User: The target is ribosome-binding factor A from Cardinium, possibly just one domain of it, and the binder is an antibody Fv.

Target: MVQATHAIKIKQMAKLVQRELGILFLIETARLFGGAVISVTTVDLSSDLSLAKVYLSFSLNEEQATLLQKIDGHKSTMRRLLGKRVAGKMHKIPNLKFIIDRSVMQGARVTALIDQLEAD

Starting design: VH: QVQLQESGAEVMKPGASVKISCKATGYTFTFDYTEWMKQRPGGGLEYIGEIYIGEGETYYNEKFKGKATFTADTSSNTAYMQLSSLTSEDSAVYYCARGKGYPEYWGQGTTLTVSS VL: DIELTQSPATLSVTPGDSVSLSCRASQSVSKRLHWYQQKSHEPPRLLIKYASTLASGIPSRFSGSGSGTDFTLSINSVETEDFGMYFCGQDISDPTTFGGGTKLEIK

Computed backbone of the complex, before any changes:
Amino acid sequence: MVQATHAIKIKQMAKLVQRELGILFLIETARLFGGAVISVTTVDLSSDLSLAKVYLSFSLNEEQATLLQKIDGHKSTMRRLLGKRVAGKMHKIPNLKFIIDRSVMQGARVTALIDQLEAD
Amino acid sequence: QVQLQESGAEVMKPGASVKISCKATGYTFTFDYTEWMKQRPGGGLEYIGEIYIGEGETYYNEKFKGKATFTADTSSNTAYMQLSSLTSEDSAVYYCARGKGYPEYWGQGTTLTVSS
Amino acid sequence: DIELTQSPATLSVTPGDSVSLSCRASQSVSKRLHWYQQKSHEPPRLLIKYASTLASGIPSRFSGSGSGTDFTLSINSVETEDFGMYFCGQDISDPTTFGGGTKLEIK
């Protein structure tokens, strides 16, 4: 019971972090990221709240590594602004690790394969 | 109840430095930001910047970079703002505030007078 | 920087009147706009957080509304302790900024 309640709270906090970072990227993209469209697809939050692995999807381009590098260069700023948005809902502000989410491309490829098979 | 106590009024000469303290008691949450504001006579409020007490992360409004420096002592729950190279433009009331991402609880203010 | 423009600059009223104070942002601040009261020789006091949520200990005659760029602080039946300065402030993006204030004074 106690372990299940803790896991539920961690998942709820991960969703909060996902939502608030998504909004923050939208607010800051013109100032910090050249107007790039950055989506937070999932957040994997450690149970002690020390680390949030933040999975990102970019709507365009072949320069994803360059954009990720720019996002990493603003990690401190993003963490501080996140902290202001989640103040009072989390007892600790996690360190952020930004990761390109390749599962979106993977899902689209699987869907295309299924569509091909059903055409037969 | 959260209370913020600032250090007392200061009269300083141009070129000097001053350090203003802001001690919090009645703390009700696990993390917060100490924000610093300037208010000149008859003027509005200006945001100087903030420090996240737990990890010492800072943000400075560009207008105050090189002027203000924030530090904190978590064991005494006290934040500090140092103002350097004082001029008459620095004469003002300085407020500290704490809150959950916005200024919620305010100190009583520290009056700084810089005169030759 | 996001500029907050408050109007009117001064509002002269009789106790018992109801009033509305305006704050306009130069770009959207969503709901991250807060209202503060400052009486003579006192620090600011938080009245309304997040555009419309009453801060702890604030009388219900105060209310806030708005989102985006246009915000209103309303005082229903002004009392003598309500006279003073009112500021709006935003914290949606760096730096935090404040409006120039509205002075509420007795007619």
């Amino acid at each position: 019971m106690v372990q299940a309640t803790h896991a539920i709270k961690i998942k709820q906090m991960a969703k909060l972090v996902q939502r608030e970072l998504g909004i923050l990227f939208l607010i800051e993209t013109a100032r910090l990221f050249g107007g790039a469209v950055i989506s937070v697809t999932t957040v994997d939050l450690s149970s002690d709240l020390s680390l949030a692995k933040v999975y990102l999807s970019f709507s365009l381009n072949e320069e994803q590594a360059t954009l990720l590098q720019k996002i990493d260069g603003h990690k401190s700023t993003m963490r501080r602004l996140l902290g202001k948005r989640v103040a009072g809902k989390m007892h600790k502000i996690p360190n952020l690790k930004f990761i390109i989410d390749r599962s979106v491309m993977q899902g689209a490829r699987v869907t295309a394969l299924i569509d091909q098979l059903e055409a037969d | 109840q959260v209370q913020l106590q600032e250090s007392g009024a200061e009269v300083m000469k141009p070129g000097a430095s001053v350090k203003i303290s802001c001690k919090a008691t009645g703390y009700t949450f696990t993390f917060d930001y100490t924000e610093w504001m300037k208010q000149r006579p008859g003027g509005g409020l200006e945001y100087i910047g903030e420090i996240y007490i737990g990890e010492g992360e800072t943000y400075y409004n560009e207008k105050f970079k090189g002027k203000a420096t924030f530090t904190a002592d978590t064991s005494s729950n006290t934040a500090y703002m140092q103002l350097s190279s004082l001029t008459s433009e620095d004469s003002a009331v300085y407020y500290c505030a704490r809150g959950k991402g916005y200024p919620e609880y305010w100190g009583q203010g520290t009056t700084l007078t810089v005169s030759s | 920087d996001i500029e907050l423009t408050q109007s009117p600059a001064t509002l002269s009223v009789t106790p018992g009147d109801s009033v509305s104070l305006s704050c306009r942002a130069s770009q959207s601040v969503s709901k991250r706009l807060h209202w503060y009261q400052q009486k003579s020789h006192e620090p600011p006091r938080l009245l309304i957080k997040y555009a419309s949520t009453l801060a702890s200990g604030i009388p219900s005659r105060f209310s806030g509304s708005g989102s985006g760029t246009d915000f209103t602080l309303s005082i229903n039946s002004v009392e003598t302790e309500d006279f003073g300065m009112y500021f709006c402030g935003q914290d949606i993006s760096d730096p935090t900024t404040f409006g120039g204030g509205t002075k509420l004074e007795i007619k």

How does this design sit on the target?

Advisor: All the structures and outcomes here are computed, and none is measured. Numbering runs sequentially along each chain, with no antibody scheme.

The Fv covers a positively charged helical stretch and the loop after it. Heavy Glu50 forms salt bridges with target Arg80 and Lys84, heavy Glu55 and Glu57 with target Arg79, and light Asp94 with target Arg31 and Arg80. Heavy Tyr33 and Tyr59 lie against the helix, while heavy Phe31, Tyr52 and Lys100 reach the loop. Light Ile92 rests on target Ile27. Each step is made on, and compared with, the best design so far, called the template.

User: What happens with heavy Tyr33Val/light Asp94Asn?

Advisor: Heavy Tyr33, in CDR-H1, lies against target Arg80, Gly83 and Lys84 and hydrogen-bonds to the Arg80 backbone. Light Asp94, in CDR-L3, pairs with target Arg31 and Arg80. The changes are predicted to diminish binding sharply, and the Fv has no reliable placement. Losing the ring, the charge or both could be responsible.

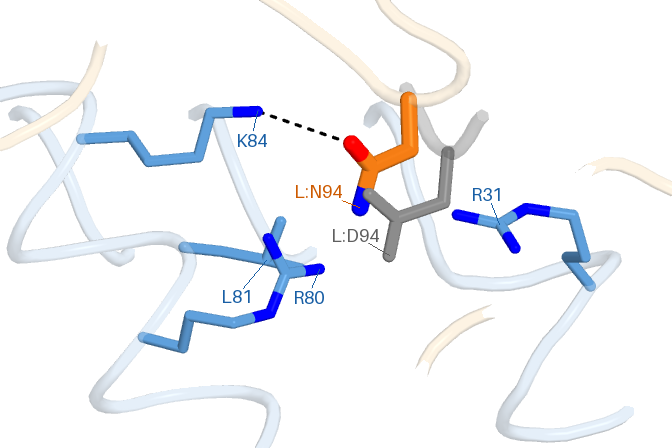
Light Asp94Asn near target Arg31, Arg80, Leu81 and Lys84, with the old side chain gray, the new one orange and target residues blue. Throughout, dashed lines are the polar contacts of just the one model drawn; the description keeps to bonds found in a majority of the models.

User: And heavy Glu50Asp/Glu55Leu?

Advisor: These CDR-H2 glutamates form salt bridges, Glu50 with target Arg80 and Lys84, and Glu55 with target Arg79. The variant comes out behind in the prediction, with its position uncertain. Aspartate may be too short to reach, and leucine cannot pair with a charge, but the effects are not separated.

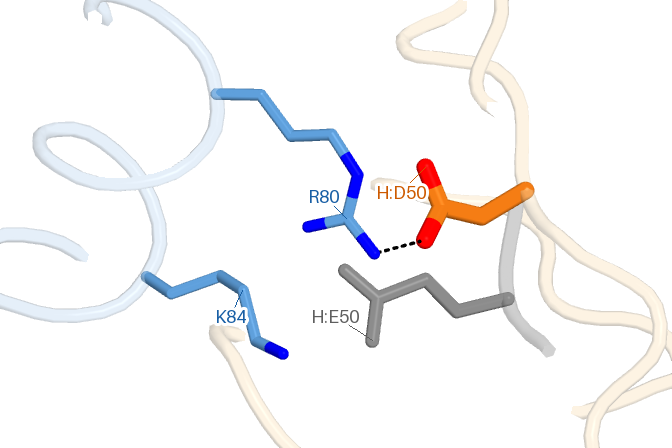
Heavy Glu50Asp beside target Arg80 and Lys84.

User: What about heavy Glu57Leu/light Ser93Gln?

Advisor: Heavy Glu57 pairs with target Arg79, and light Ser93 only grazes target Ile27 and Glu28. Together the changes are predicted to boost binding, so this becomes the template. Leu57 settles against target Arg80. Gln93 hydrogen-bonds to the backbone of target Ile27 and leans on Ile27 and Arg31, while light Asp94 loses its bridge to Arg31. The added packing and hydrogen bond plausibly outweigh the lost charge pairs, though neither change can be credited alone.

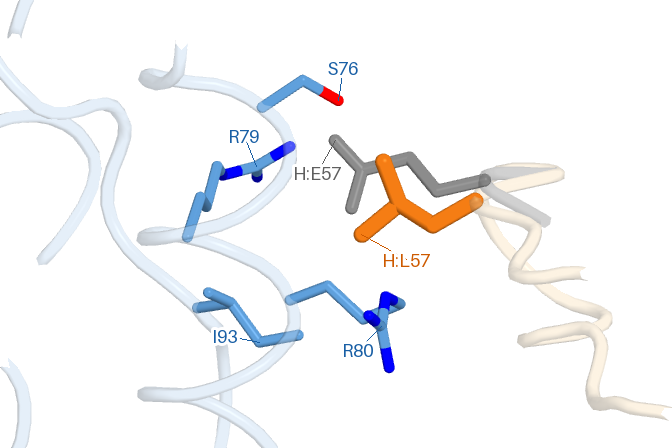
Heavy Glu57Leu with target Ser76, Arg79, Arg80 and Ile93.

User: How does heavy Tyr59Leu/light Arg32Tyr fare?

Advisor: Heavy Tyr59 rests on target Arg80, and light Arg32, in CDR-L1, sits near the similarly charged target Arg85. The pair is predicted to be strongly deleterious, leaving no dependable model of the complex. Any relief of repulsion may be outweighed by losing the ring against Arg80, or light Arg32 may be more useful than it looks.

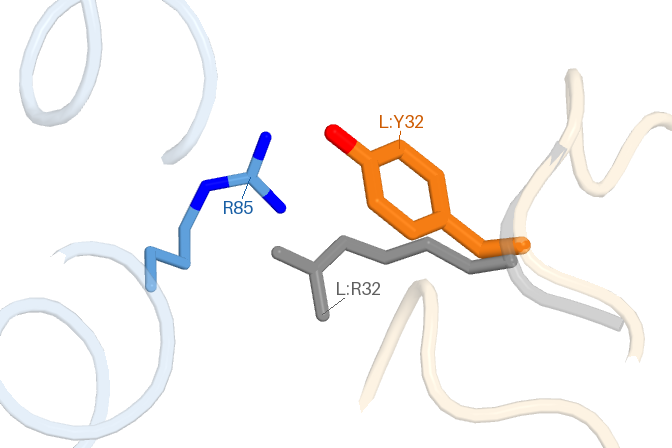
Light Arg32Tyr near target Arg85, with the variant laid onto the earlier design's pose.

User: What does heavy Phe31Leu/Tyr59Asp do?

Advisor: In this template, heavy Phe31 lies across target Val86, Ala87 and Met90 through Ile93, while Tyr59 meets target Arg80. The variant falls far behind in the prediction and finds no settled position. An acid near arginine sounds attractive, but aspartate offers little of tyrosine's flat surface. That is one possible cause, since Phe31 changes too.

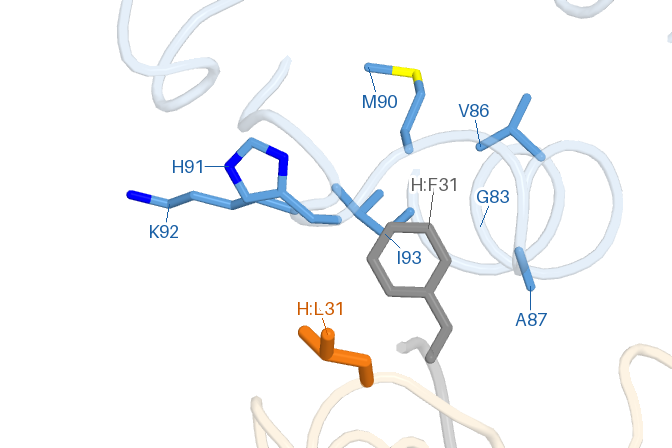
Heavy Phe31Leu among target Gly83, Val86, Ala87 and Met90 through Ile93.

User: And heavy Phe31Pro/Tyr33Trp?

Advisor: Phe31 covers that same target loop, and Tyr33 contacts target Arg80, Gly83 and Lys84. This step is predicted to be neutral, and the template stays. Pro31 keeps only target His91. Trp33 lacks the backbone hydrogen bond but retains the packing and extends to target Ile93, so the larger ring may make up for what proline gives away.

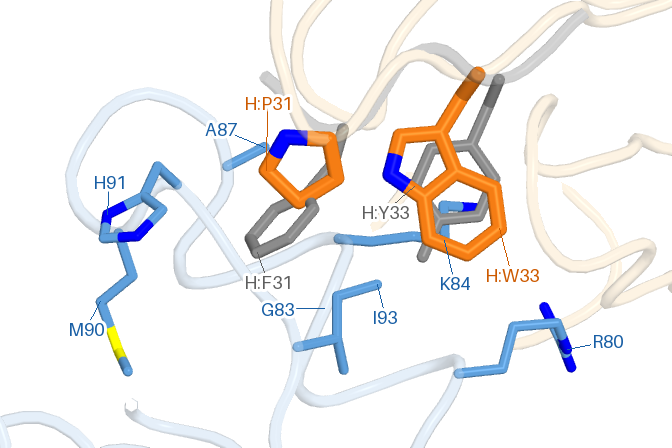
Heavy Phe31Pro/Tyr33Trp with target Arg80, Gly83, Lys84, Ala87, Met90, His91 and Ile93.

User: What does light Asp94Asn do by itself?

Advisor: Here light Asp94 bridges to target Arg80. The change is predicted to diminish binding greatly, and no trustworthy pose emerges. Asparagine is nearly the same size but uncharged, which points to the negative charge as the important feature. This change might also suffice to explain the first step.

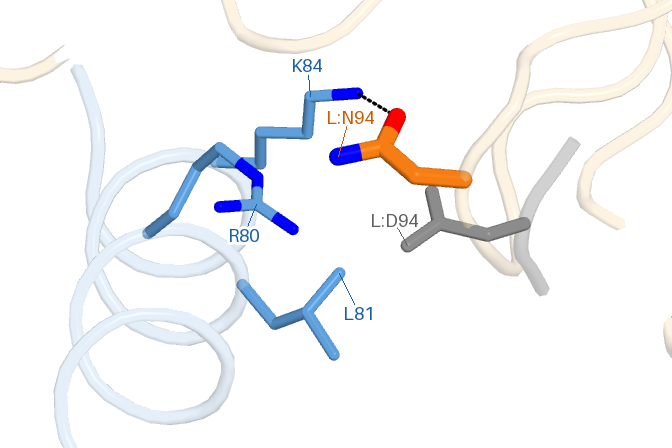
Light Asp94Asn near target Arg80, Leu81 and Lys84.

User: What about heavy Tyr33Phe alone?

Advisor: Tyr33 lies against target Arg80, Gly83 and Lys84, with its hydrogen bond to the Arg80 backbone. Removing the hydroxyl is predicted to be beneficial, and Phe33 enters the template. The ring still rests on Arg80 and Lys84, whose long carbon stems suit a flat, nonpolar partner. The hydrogen bond appears dispensable, though the contacts do not show why losing it helps.

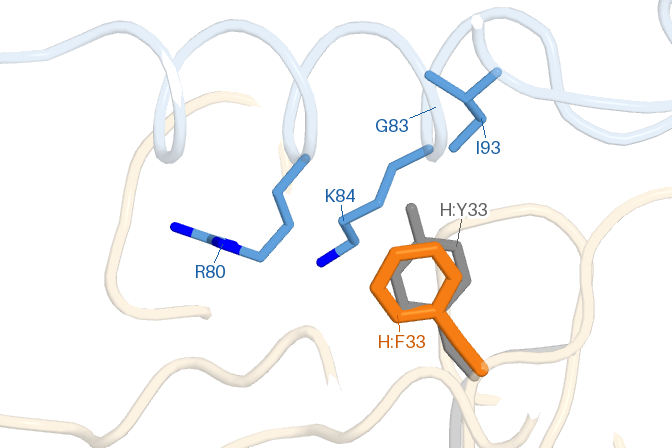
Heavy Tyr33Phe with target Arg80, Gly83, Lys84 and Ile93.

User: How about heavy Phe31Trp/Gly101Asp?

Advisor: Phe31 now touches target Gly83 and Ile93, and Gly101, in CDR-H3, brushes target Lys84 and Ala87. The prediction puts this variant far behind, with no reliable docking. Both changes add bulk, so crowding is possible, and replacing glycine may also restrict the loop's shape.

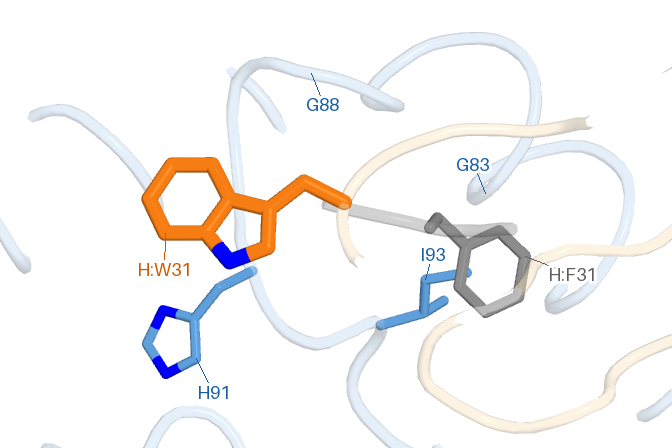
Heavy Phe31Trp near target Gly83, Gly88, His91 and Ile93.

User: And heavy Leu57Tyr/light Asp94Ser?

Advisor: Both old residues meet target Arg80, heavy Leu57 by packing and light Asp94 by a salt bridge. The combination is predicted to be highly deleterious, and its placement is uncertain. Serine removes the charge just as asparagine does, which could explain the result and leaves Tyr57 hard to judge.

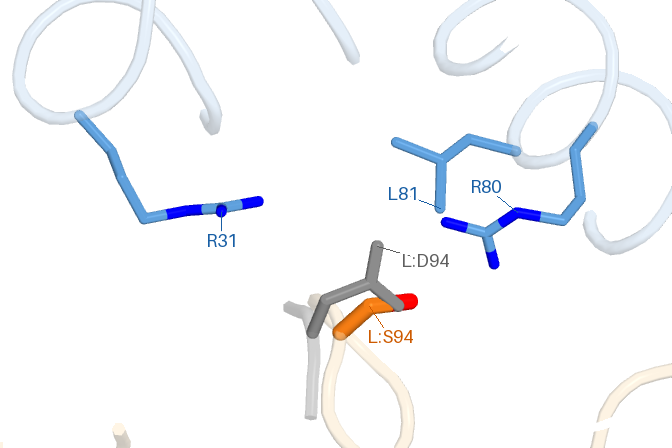
Light Asp94Ser near target Arg31, Arg80 and Leu81, with the variant laid onto the earlier design's pose.

User: What comes of heavy Phe31Ile/Gly101Trp?

Advisor: Phe31 contacts target Gly83 and Ile93, and Gly101 lies at the edge of target Lys84 and Ala87. This pair is predicted to diminish binding severely, without a convincing pose. There may be little room for a side chain at heavy 101, but both of its replacements come with a change at heavy 31.

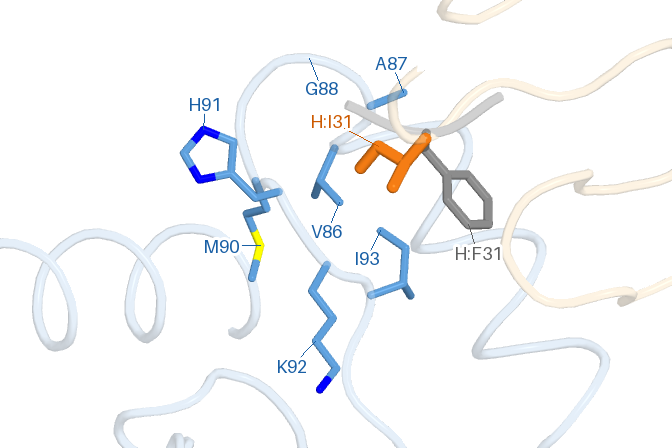
Heavy Phe31Ile beside target Val86, Ala87, Gly88 and Met90 through Ile93.

User: What about light Thr96Leu?

Advisor: Light Thr96, in CDR-L3, just skims target Lys84. The variant comes out about level in the prediction and is not kept. Leucine makes equally faint contact, suggesting that this position contributes little.

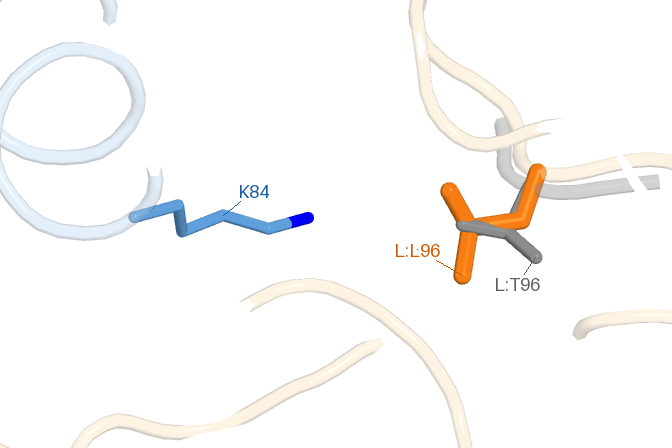
Light Thr96Leu near target Lys84.

User: And heavy Phe33Tyr/Glu50Asn?

Advisor: Phe33 rests on target Arg80 and Lys84, and Glu50 forms salt bridges with both. The variant lands far behind in the prediction, with no secure placement. Returning to tyrosine undoes a gain, but earlier templates dock with it, so losing the Glu50 charge is probably the larger problem.

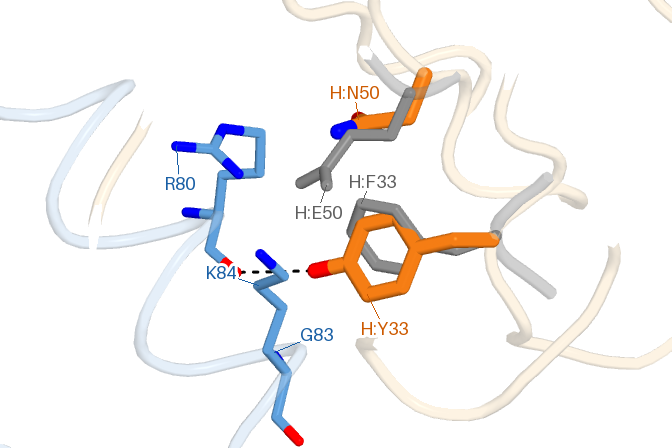
Heavy Phe33Tyr/Glu50Asn with target Arg80, Gly83 and Lys84.

User: How does heavy Thr58Ser do?

Advisor: Thr58, in CDR-H2, makes only glancing contact with target Arg80. The change is predicted to be neutral, so threonine stays. Serine grazes the same residue, and the missing methyl group seems unimportant.

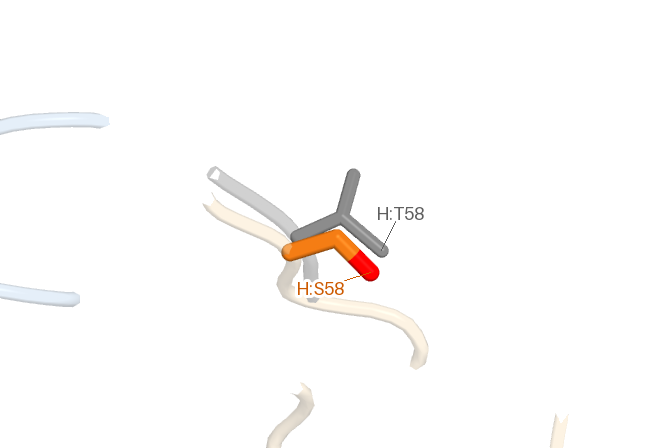
Heavy Thr58Ser, with no target residue close enough to be drawn.

User: What about heavy Phe33Ser/Lys100Arg?

Advisor: Phe33 lies on target Arg80 and Lys84, and Lys100, in CDR-H3, on target Ala87. These changes are predicted to be deleterious. Ser33 makes no lasting contact, although Arg100 reaches target Ala87 and Gly88, and heavy Tyr52 now meets target Arg80. Those additions probably fail to replace the ring.

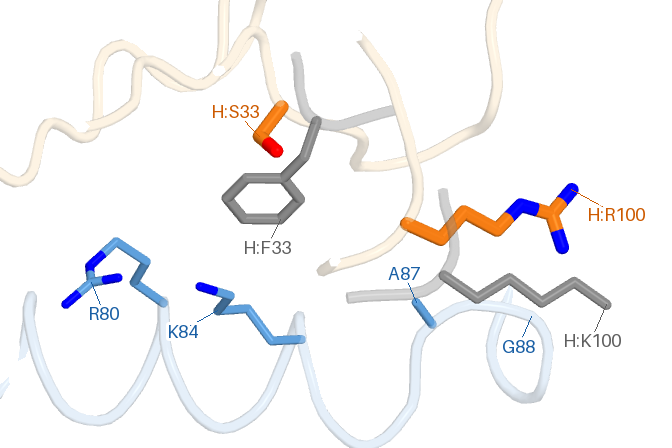
Heavy Phe33Ser/Lys100Arg with target Arg80, Lys84, Ala87 and Gly88.

User: And heavy Thr34Ser/Tyr52Leu?

Advisor: In the template, neither Thr34 in CDR-H1 nor Tyr52 in CDR-H2 touches the target consistently. The variant comes out ahead in the prediction and becomes the template. Ser34 stays out of contact, Leu52 brushes target Ile93, and heavy Glu50 shifts its packing from target Lys84 to Arg80. Smaller side chains may let their neighbors settle, but these contacts do not clearly explain the gain.

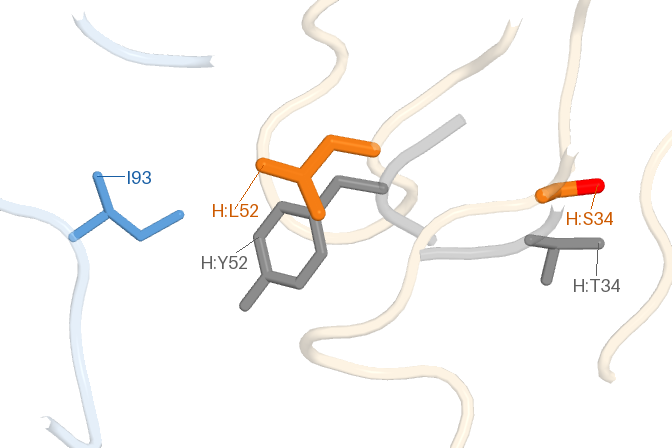
Heavy Thr34Ser/Tyr52Leu near target Ile93.

User: What does light Asp94Asn do on this template?

Advisor: Light Asp94 still pairs with target Arg80. Replacing it is predicted to diminish binding steeply, again leaving no reliable pose. The gains elsewhere apparently cannot stand in for this charge.

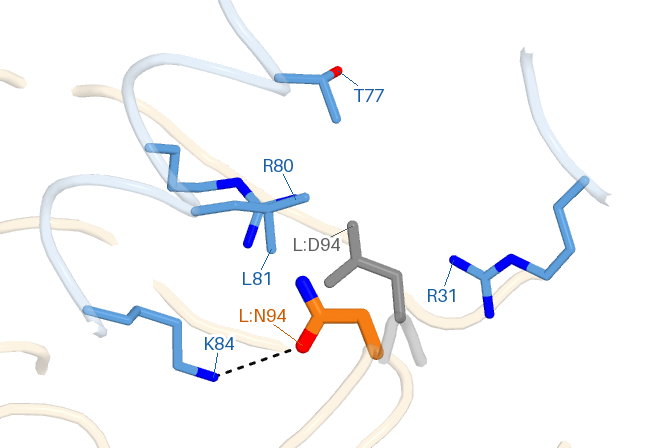
Light Asp94Asn with target Arg31, Thr77, Arg80, Leu81 and Lys84.

User: Which design is best overall?

Advisor: The one carrying heavy Tyr33Phe/Thr34Ser/Tyr52Leu/Glu57Leu and light Ser93Gln. It comes out far ahead of the start in the prediction, with a confidently modelled interface.

Final design: VH: QVQLQESGAEVMKPGASVKISCKATGYTFTFDFSEWMKQRPGGGLEYIGEILIGEGLTYYNEKFKGKATFTADTSSNTAYMQLSSLTSEDSAVYYCARGKGYPEYWGQGTTLTVSS VL: DIELTQSPATLSVTPGDSVSLSCRASQSVSKRLHWYQQKSHEPPRLLIKYASTLASGIPSRFSGSGSGTDFTLSINSVETEDFGMYFCGQDIQDPTTFGGGTKLEIK

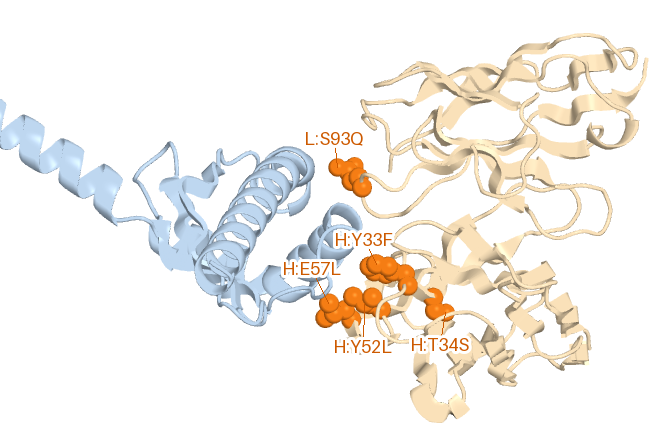
The whole final complex, with the target pale blue, the binder pale orange and side chains that differ from the start as orange spheres.

User: So what does this target want from a binder?

Advisor: The predictions favor surrounding target Arg80 and Lys84 with both negative charge and nonpolar surface. The clearest evidence is for aspartate at light 94 and a ring at heavy 33, where phenylalanine beats tyrosine. Paired changes also support glutamate at heavy 50, tyrosine at heavy 59 and, more weakly, glutamate at heavy 55 facing target Arg79.

Heavy Leu57 and light Gln93 are favored together, adding packing on the arginines and a backbone hydrogen bond at target Ile27. Heavy Ser34 and Leu52 are also favored as a pair. At the edges, heavy Phe31 and Lys100 cover the target loop, light Ile92 meets target Ile27, and light Arg32 hydrogen-bonds to the backbone of target Lys84 despite nearby Arg85. Heavy 58 and light 96 tolerate the changes tried.

Above all, the predictions argue against removing the charge at light 94. With less certainty, they disfavor shortening or neutralizing heavy Glu50, giving up the rings at heavy 33 and 59, and adding bulk at heavy Gly101.